The target is a four-helix bundle protein from Bacteroidota, and the sequence shown may be just one domain of it.

Target sequence: MNASFRKWAAYRKGMILSNRIDDLTASFPPNERFRLTDQICRSASSVCANLAESFAKRRYPKHFIAKITDSYGENCETQMWLDKALARGYITNKQYKEHNDLADEVGRLLHFMEHNPDHYAKKSNTK

The starting design is a 66-residue minibinder: NKILKNLSAYLKDQQLFLRYLIEDVESGSDDGDSDSEDSERLKRSLEIALIIAKILQAIVDAALSQ

In silico complex, binder last:
């Protein structure tokens, strides 16, 4: 049995967001580009990386949830970097809205996974 | 009407979001590791929410055409 994390809506949308972030940063100014570009591309990719890692932890529900929470945190960080890019004039309001709306969607999908882990991971043996 | 147009766009986004969740629940059932009864109840609830969103969409769109 292989690749079920690739079918997860959060993973699919997270990969779309990550790729659009990569494209978005191509137009950033050179000096600010290296700092902000590195940070936002890293955080956006980490959303998906933590999702992939959570798949390996499905036997351990609390570890699974912890990785989903880590992914959610990276998504929030990506949104913070979008706020900063907007404030510095590196992106337009239209670009900001398009990317932030996608990040909001990813965050809602991650939140659903965090609060419905029995569907994604082994059911918890709660006492 | 700007308010009605914003509500129409919101309802379209909610329908897409609900479809993503339904797909996740369906994929978990195919893995065979999920509790199929709990998954079916969740799927049904999400499908009902999707139907409601579609009905609200139709009402809003009708109001926009007037």
């Amino acid at each position: 049995m292989n690749a079920s994390f690739r079918k997860w809506a959060a993973y699919r949308k997270g990969m779309i967001l990550s790729n659009r972030i990569d494209d978005l940063t191509a137009s950033f100014p050179p000096n600010e580009r290296f700092r902000l570009t590195d940070q936002i591309c890293r955080s956006a990719s980490s959303v998906c990386a933590n999702l992939a890692e959570s798949f390996a932890k499905r036997r351990y529900p609390k570890h699974f949830i912890a990785k989903i929470t880590d992914s959610y945190g990276e998504n929030c960080e990506t949104q913070m970097w979008l706020d900063k890019a907007l404030a510095r004039g590196y992106i337009t309001n239209k670009q900001y809205k398009e990317h932030n709306d996608l990040a909001d969607e990813v965050g809602r999908l991650l939140h659903f996974m965090e609060h419905n882990p029995d569907h994604y991971a082994k059911k918890s043996n709660t006492k | 009407n700007k308010i009605l147009k914003n509500l129409s766009a919101y309802l379209k986004d909610q329908q897409l979001f609900l479809r993503y969740l339904i797909e996740d629940v369906e994929s978990g059932s195919d893995d065979g590791d999920s509790d199929s009864e709990d998954s079916e109840r969740l799927k049904r609830s999400l499908e009902i929410a999707l139907i409601i969103a579609k009905i609200l969409q139709a009402i809003v769109d009708a109001a926009l055409s007037q």

The site combines helical target residues near the N-terminus (S4, K7, A9, R12) and the C-terminus (R108, L109, F112, H119, Y120) with loop residues such as W8, N116 and A121 to K123. It mixes positive charges with aromatic and aliphatic surfaces. The starting binder meets it mainly through F17, Y20, L21, E23 and D24, all in its first helix.

Every structure and outcome here is computed, and none comes from a measured affinity. Substitutions are always in the binder, and each mutant is compared with the current lead, initially the starting design.

## Mutant 1: positions 17 and 39

Looking at F17→W + S39→R, the predicted binding verdict is unfavorable. Binder F17 lies against target R108 and L109, while S39, in the second helix, grazes target H119. Both replacements are bulkier, and arginine adds positive charge near a basic site. The mutant has no reliable pose, so neither explanation can be checked.

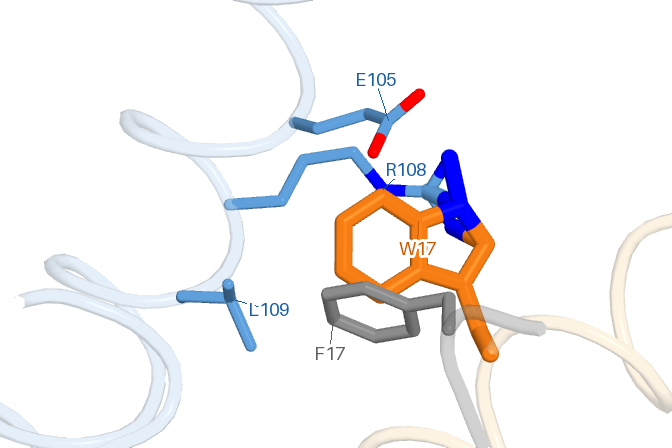
F17→W beside target E105, R108 and L109, with the old side chain gray, the new one orange and target residues blue. The close-ups each come from a single predicted structure, whose polar contacts are dashed; the discussion ignores those that don't recur across predictions.

## Mutant 2: positions 17 and 39

After F17→Y + S39→T, the binder is expected to bind more loosely. These changes are modest: a hydroxyl on the ring facing target R108 and L109, and a methyl group near target H119. Still, the modelled complex becomes uncertain, and either substitution could be responsible.

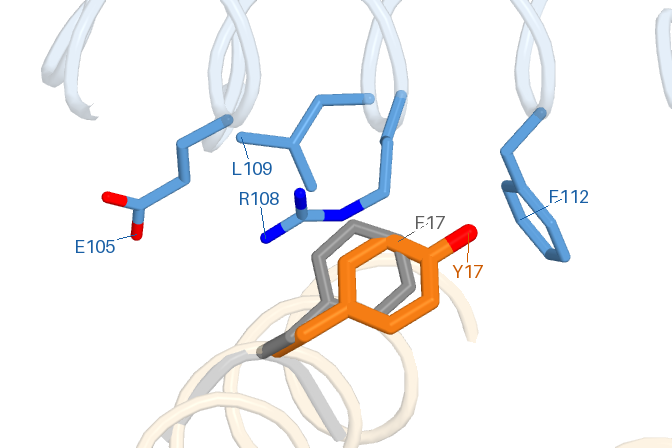
F17→Y with target E105, R108, L109 and F112.

## Mutant 3: positions 29 and 39

Grafting S29→G + S39→Q onto the current lead is predicted to loosen its grip. Binder S29 has no lasting target contact, but glycine may destabilize the first helix. Glutamine lengthens the side chain near target H119. With no dependable placement of the binder, the cause stays open.

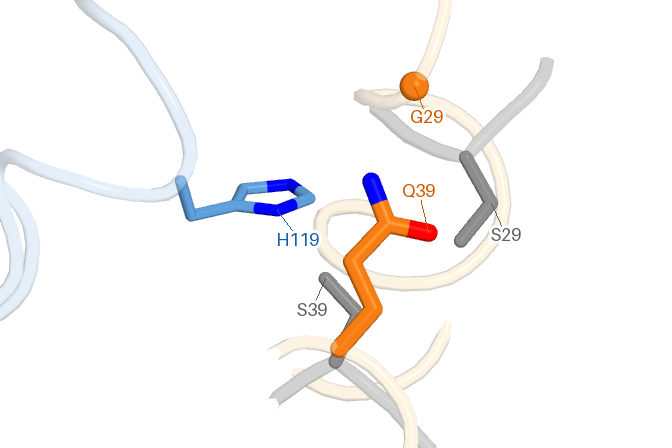
S29→G + S39→Q with target H119.

## Mutant 4: positions 23 and 25

According to the prediction, E23→F + V25→K makes the binder worse at holding the target. Phenylalanine cannot reproduce the salt bridge from binder E23 to target R12, and lysine charges a first-helix position that had no steady contact. The pose is unresolved, though a more positive binder plausibly suits this basic site poorly.

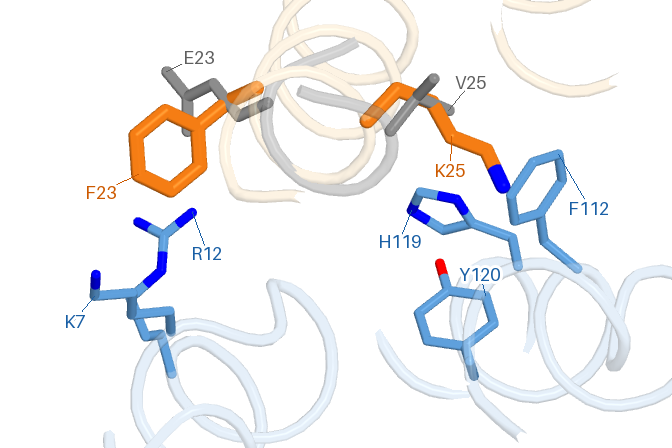
E23→F + V25→K, laid onto the earlier design's pose, with target K7, R12, F112, H119 and Y120.

## Mutant 5: positions 21 and 31

If the binder is given L21→G + D31→P, it is expected to bind the target worse. Glycine removes the hydrophobic side chain resting on target F112, while D31 has no regular contact to lose. Both new residues also tend to disrupt helices, which may be why no clear binding mode emerges.

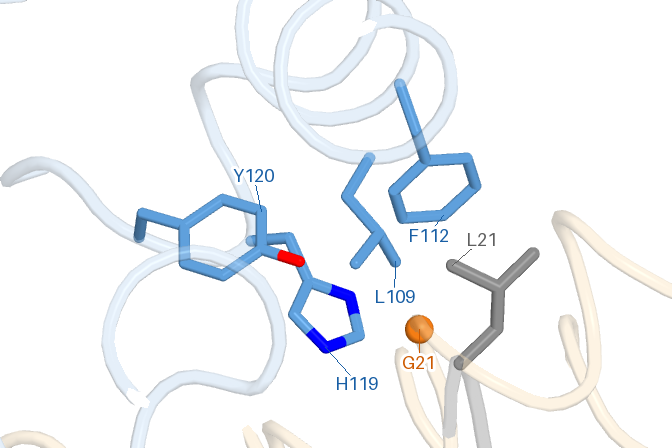
L21→G with target L109, F112, H119 and Y120.

## Mutant 6: positions 17 and 42

For F17→N + L42→Y, the computed verdict on binding is unfavorable. Small, polar asparagine is probably a poor substitute for a ring against target R108 and L109. Tyrosine adds bulk in the second helix, where L42 brushes target F112 and N116. The docking is too uncertain to separate these effects.

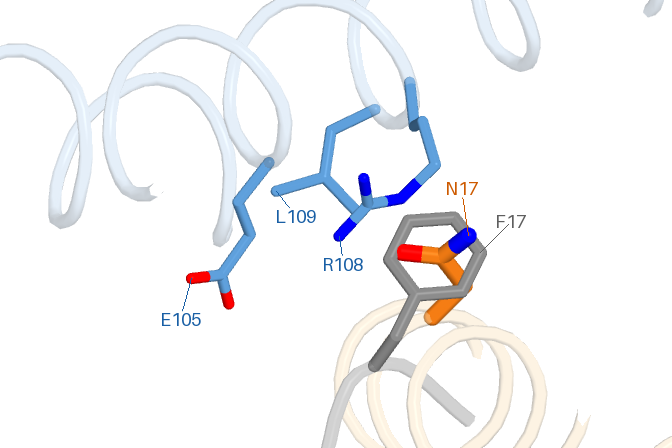
F17→N with target E105, R108 and L109.

## Mutant 7: positions 20 and 30

After Y20→G + D30→E, the binder is predicted to bind about as before. Binder Y20 packs against target A9, K13 and E105 and hydrogen-bonds to K13, whereas glycine only skims target A9 and R12. Position 30 stays out of steady contact, and binder L21 gains packing on target L109. The tyrosine appears dispensable, but the starting design remains the lead.

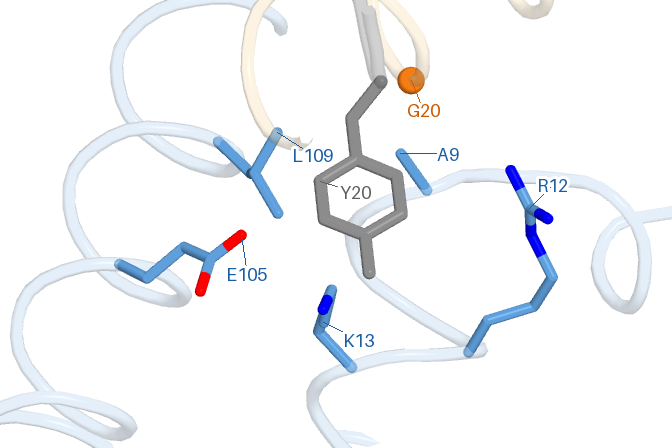
Y20→G with target A9, R12, K13, E105 and L109.

## Mutant 8: positions 20 and 31

Adding Y20→S + D31→M to the current lead improves its predicted grip. Serine only lightly touches target A9, K13 and L109, and methionine makes faint new contacts with target W8, F55 and R58. These contacts do not explain the gain, although they again suggest that position 20 needs no large ring. Both substitutions carry forward.

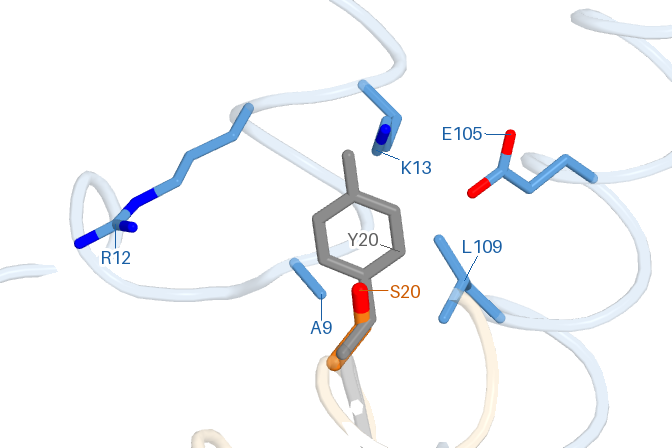
Y20→S with target A9, R12, K13, E105 and L109.

## Mutant 9: positions 23 and 24

The prediction is that E23→S + D24→I makes the binder far worse at holding the target. Binder E23 now only grazes target R12. D24, however, hydrogen-bonds to the target's A9 backbone and to Y120, and packs against both and W8. Isoleucine's side chain cannot form those bonds, making it the likelier reason that no credible pose is found.

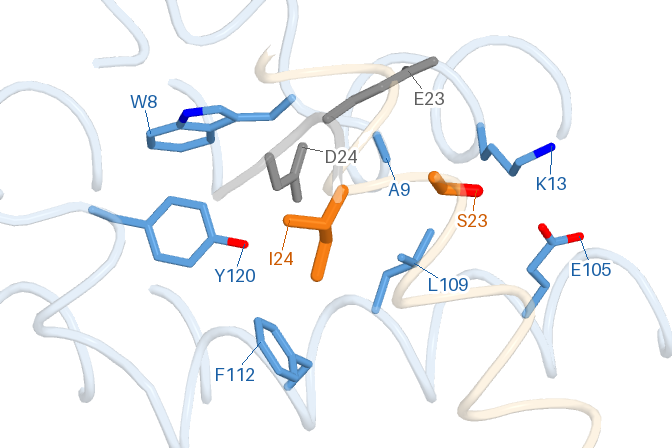
E23→S + D24→I with target residues including W8, A9, F112 and Y120.

## Mutant 10: positions 21 and 24

Given L21→F + D24→Y, the binder is expected to bind much worse. One ring replaces the leucine against target F112, and another replaces the compact aspartate bonded to target A9 and Y120. Crowding and lost hydrogen bonds are plausible, but the model cannot place the binder with confidence.

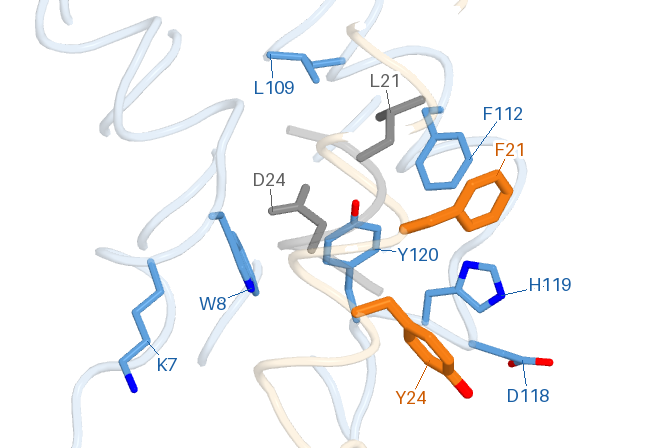
L21→F + D24→Y with target residues including W8, L109, F112 and Y120.

## Mutant 11: positions 27 and 33

Looking at S27→N + D33→N, the predicted verdict is favorable. Position 27, in the first helix, still just brushes target K7. In the binder's loop, position 33 gives up a salt bridge with target R58 and packing on K122. Asparagine instead hydrogen-bonds to the target's Y120 backbone and packs on Y120 and A121, perhaps helped by an amide that can donate as well as accept hydrogen bonds. Binder Q14 also gains a hydrogen bond to target R108. This mutant becomes the current lead.

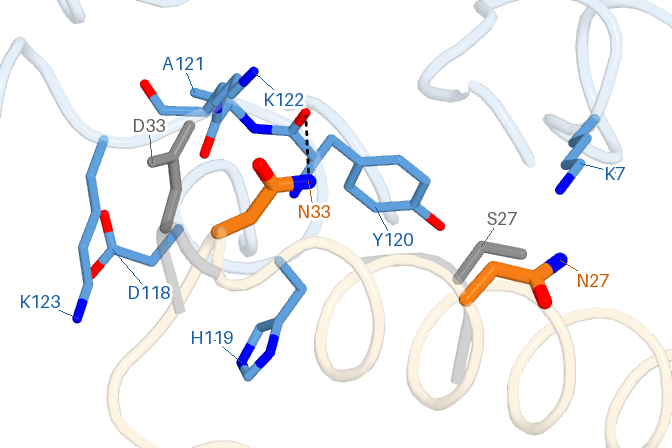
S27→N + D33→N with target K7 and D118 through K123.

## Mutant 12: positions 17 and 31

After F17→Y + M31→E, the binder is predicted to bind more tightly. Tyrosine preserves the packing on target R108 and L109. Position 31 trades packing on target A3 for a hydrogen bond to target S4 and a backbone hydrogen bond with K122. Binder N33 gains contact with target H119, while Q14 loses its bond and D24 its packing on target A9.

The new polar contacts may drive the gain. F17→Y also appeared in mutant 2, so its effect depends on context or is outweighed by its partner. Both substitutions are kept.

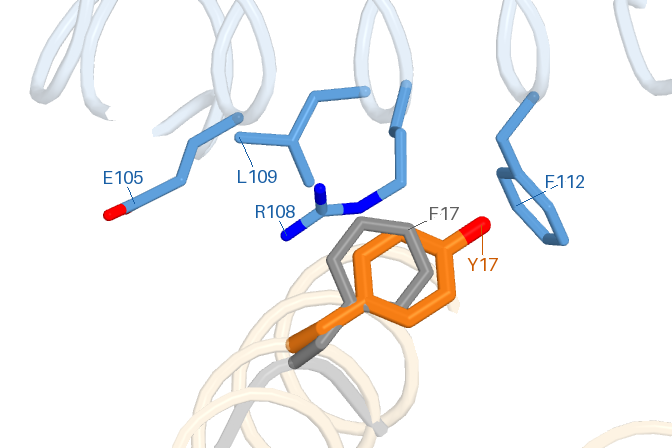
F17→Y with target E105, R108, L109 and F112.

## Mutant 13: positions 27 and 33

Grafting N27→W + N33→L onto the current lead leaves its predicted grip about the same. Tryptophan turns a glancing contact with target K7 into packing on K7, W8 and Y120. Leucine still rests on target Y120 but loses the backbone hydrogen bond and the packing on H119 and A121. Gain and loss may cancel, and the lead stands.

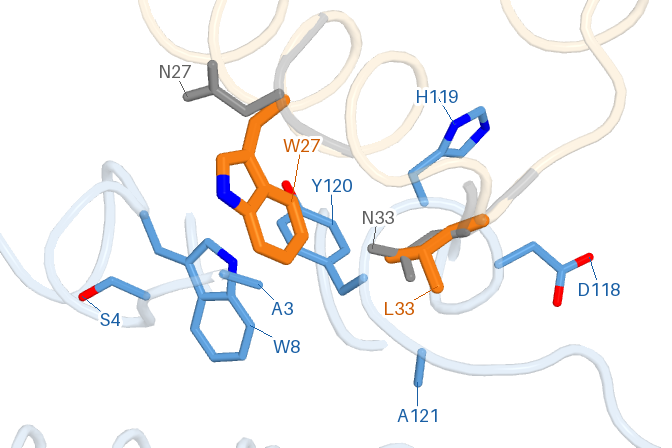
N27→W + N33→L with target residues including W8, H119, Y120 and A121.

## Mutant 14: positions 33 and 42

According to the prediction, N33→R + L42→A makes the binder far worse at holding the target. Arginine retains the bond to the target's Y120 backbone but brings positive charge close to target R58. Alanine hardly reaches target H119, on which L42 packs. Binder V25 gains contact with that histidine, yet S34 loses its hydrogen bond to it and D35 loses a salt bridge with target K123. Repulsion and reduced packing may together unsettle the loop.

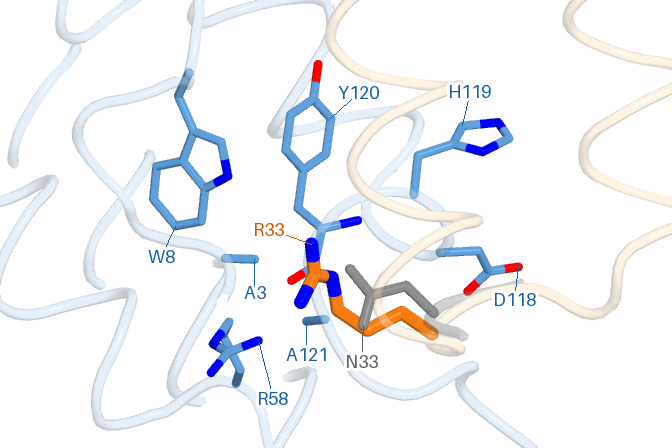
N33→R with target residues including R58, H119, Y120 and A121.

## Mutant 15: positions 24 and 35

With D24→I + D35→N, the binder is expected to bind much worse. Isoleucine again removes the group that bonds to target A9 and Y120, and asparagine neutralizes the loop charge paired with target K123. No trustworthy pose remains. The shared substitution with mutant 9 points toward position 24, without isolating it.

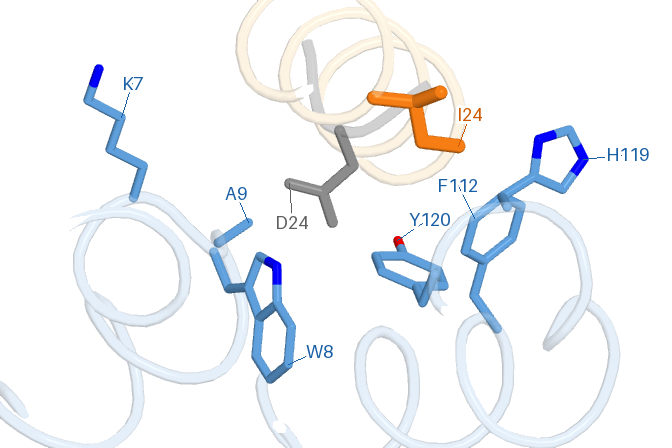
D24→I with target residues including W8, A9 and Y120.

## Mutant 16: positions 14 and 42

For Q14→E + L42→K, the computed binding verdict is favorable. In the first helix, glutamate converts a faint contact with target R108 into a salt bridge. Lysine keeps the packing on target H119, presumably through its long carbon chain, and adds a hydrogen bond to target N116. Binder V25 also settles against target H119. Either substitution could contribute, and both enter the lead.

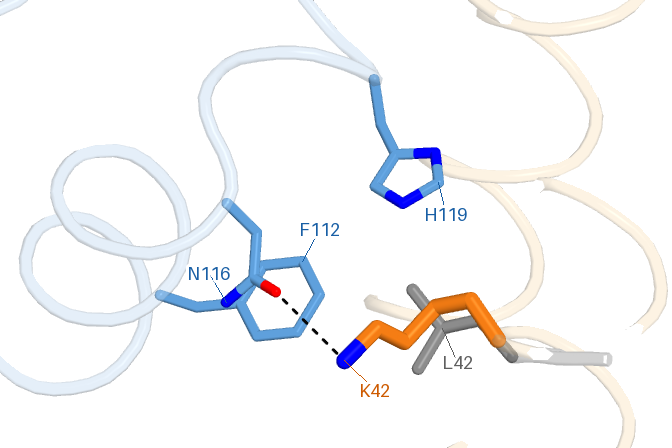
L42→K with target F112, N116 and H119.

## Mutant 17: positions 24 and 46

After D24→E + L46→F, the binder is predicted to bind far more loosely. Glutamate keeps both hydrogen bonds, while its packing shifts from target A9 to W8. Phenylalanine, in the second helix, presses on target F112, which leucine only grazed. However, binder N33 loses its bond to the target's Y120 backbone and its packing on A121. Extra length or bulk may displace the loop, even as local contacts look sound.

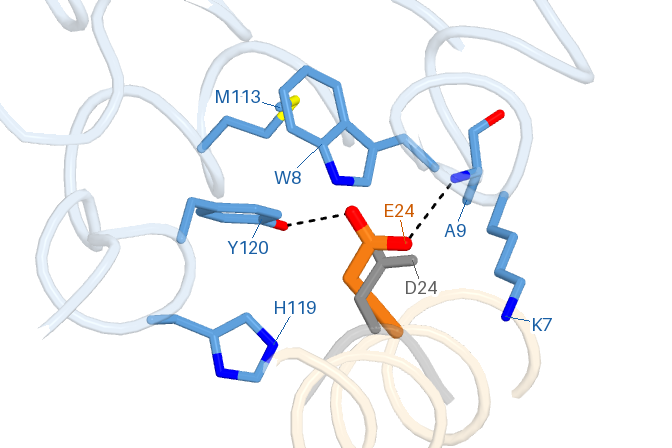
D24→E with target residues including W8, A9 and Y120.

## What the predictions favor

The best design is mutant 16, with a confidently modelled interface and predicted binding far better than the start. Its net changes are Q14→E + F17→Y + Y20→S + S27→N + D31→E + D33→N + L42→K.

Final sequence: NKILKNLSAYLKDEQLYLRSLIEDVENGSDEGNSDSEDSERKKRSLEIALIIAKILQAIVDAALSQ

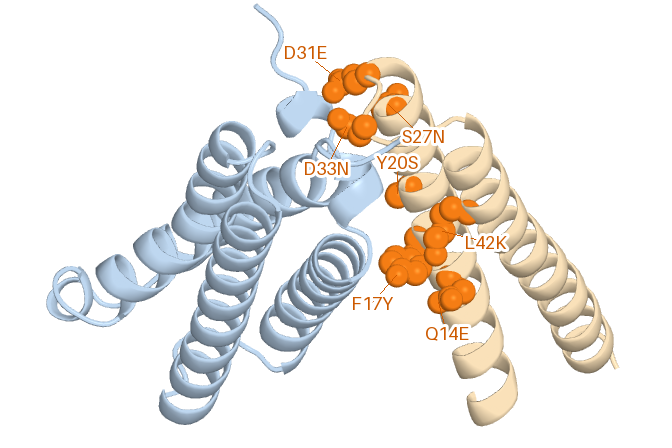
The final complex, with the target pale blue, the binder pale orange and side chains that differ from the start as orange spheres.

Because substitutions came in pairs, individual preferences remain inferences. Along the binder's first helix, the predictions favor an acid at 14 for target R108, a tyrosine or phenylalanine at 17 against target R108 and L109, leucine at 21 on target F112, and valine at 25 on target H119. Position 20 can be small. Aspartate at 24, bonded to target A9 and Y120, looks especially worth keeping, since every mutant replacing it fares far worse.

Farther along, they favor polar side chains: binder E31 for target S4, N33 for the target's Y120 backbone, S34 for target H119, and a long K42 reaching target H119 and N116. They argue against positive charge near target R58, stripping the side chain from binder position 21, and adding packing at the expense of the loop's hydrogen bonds.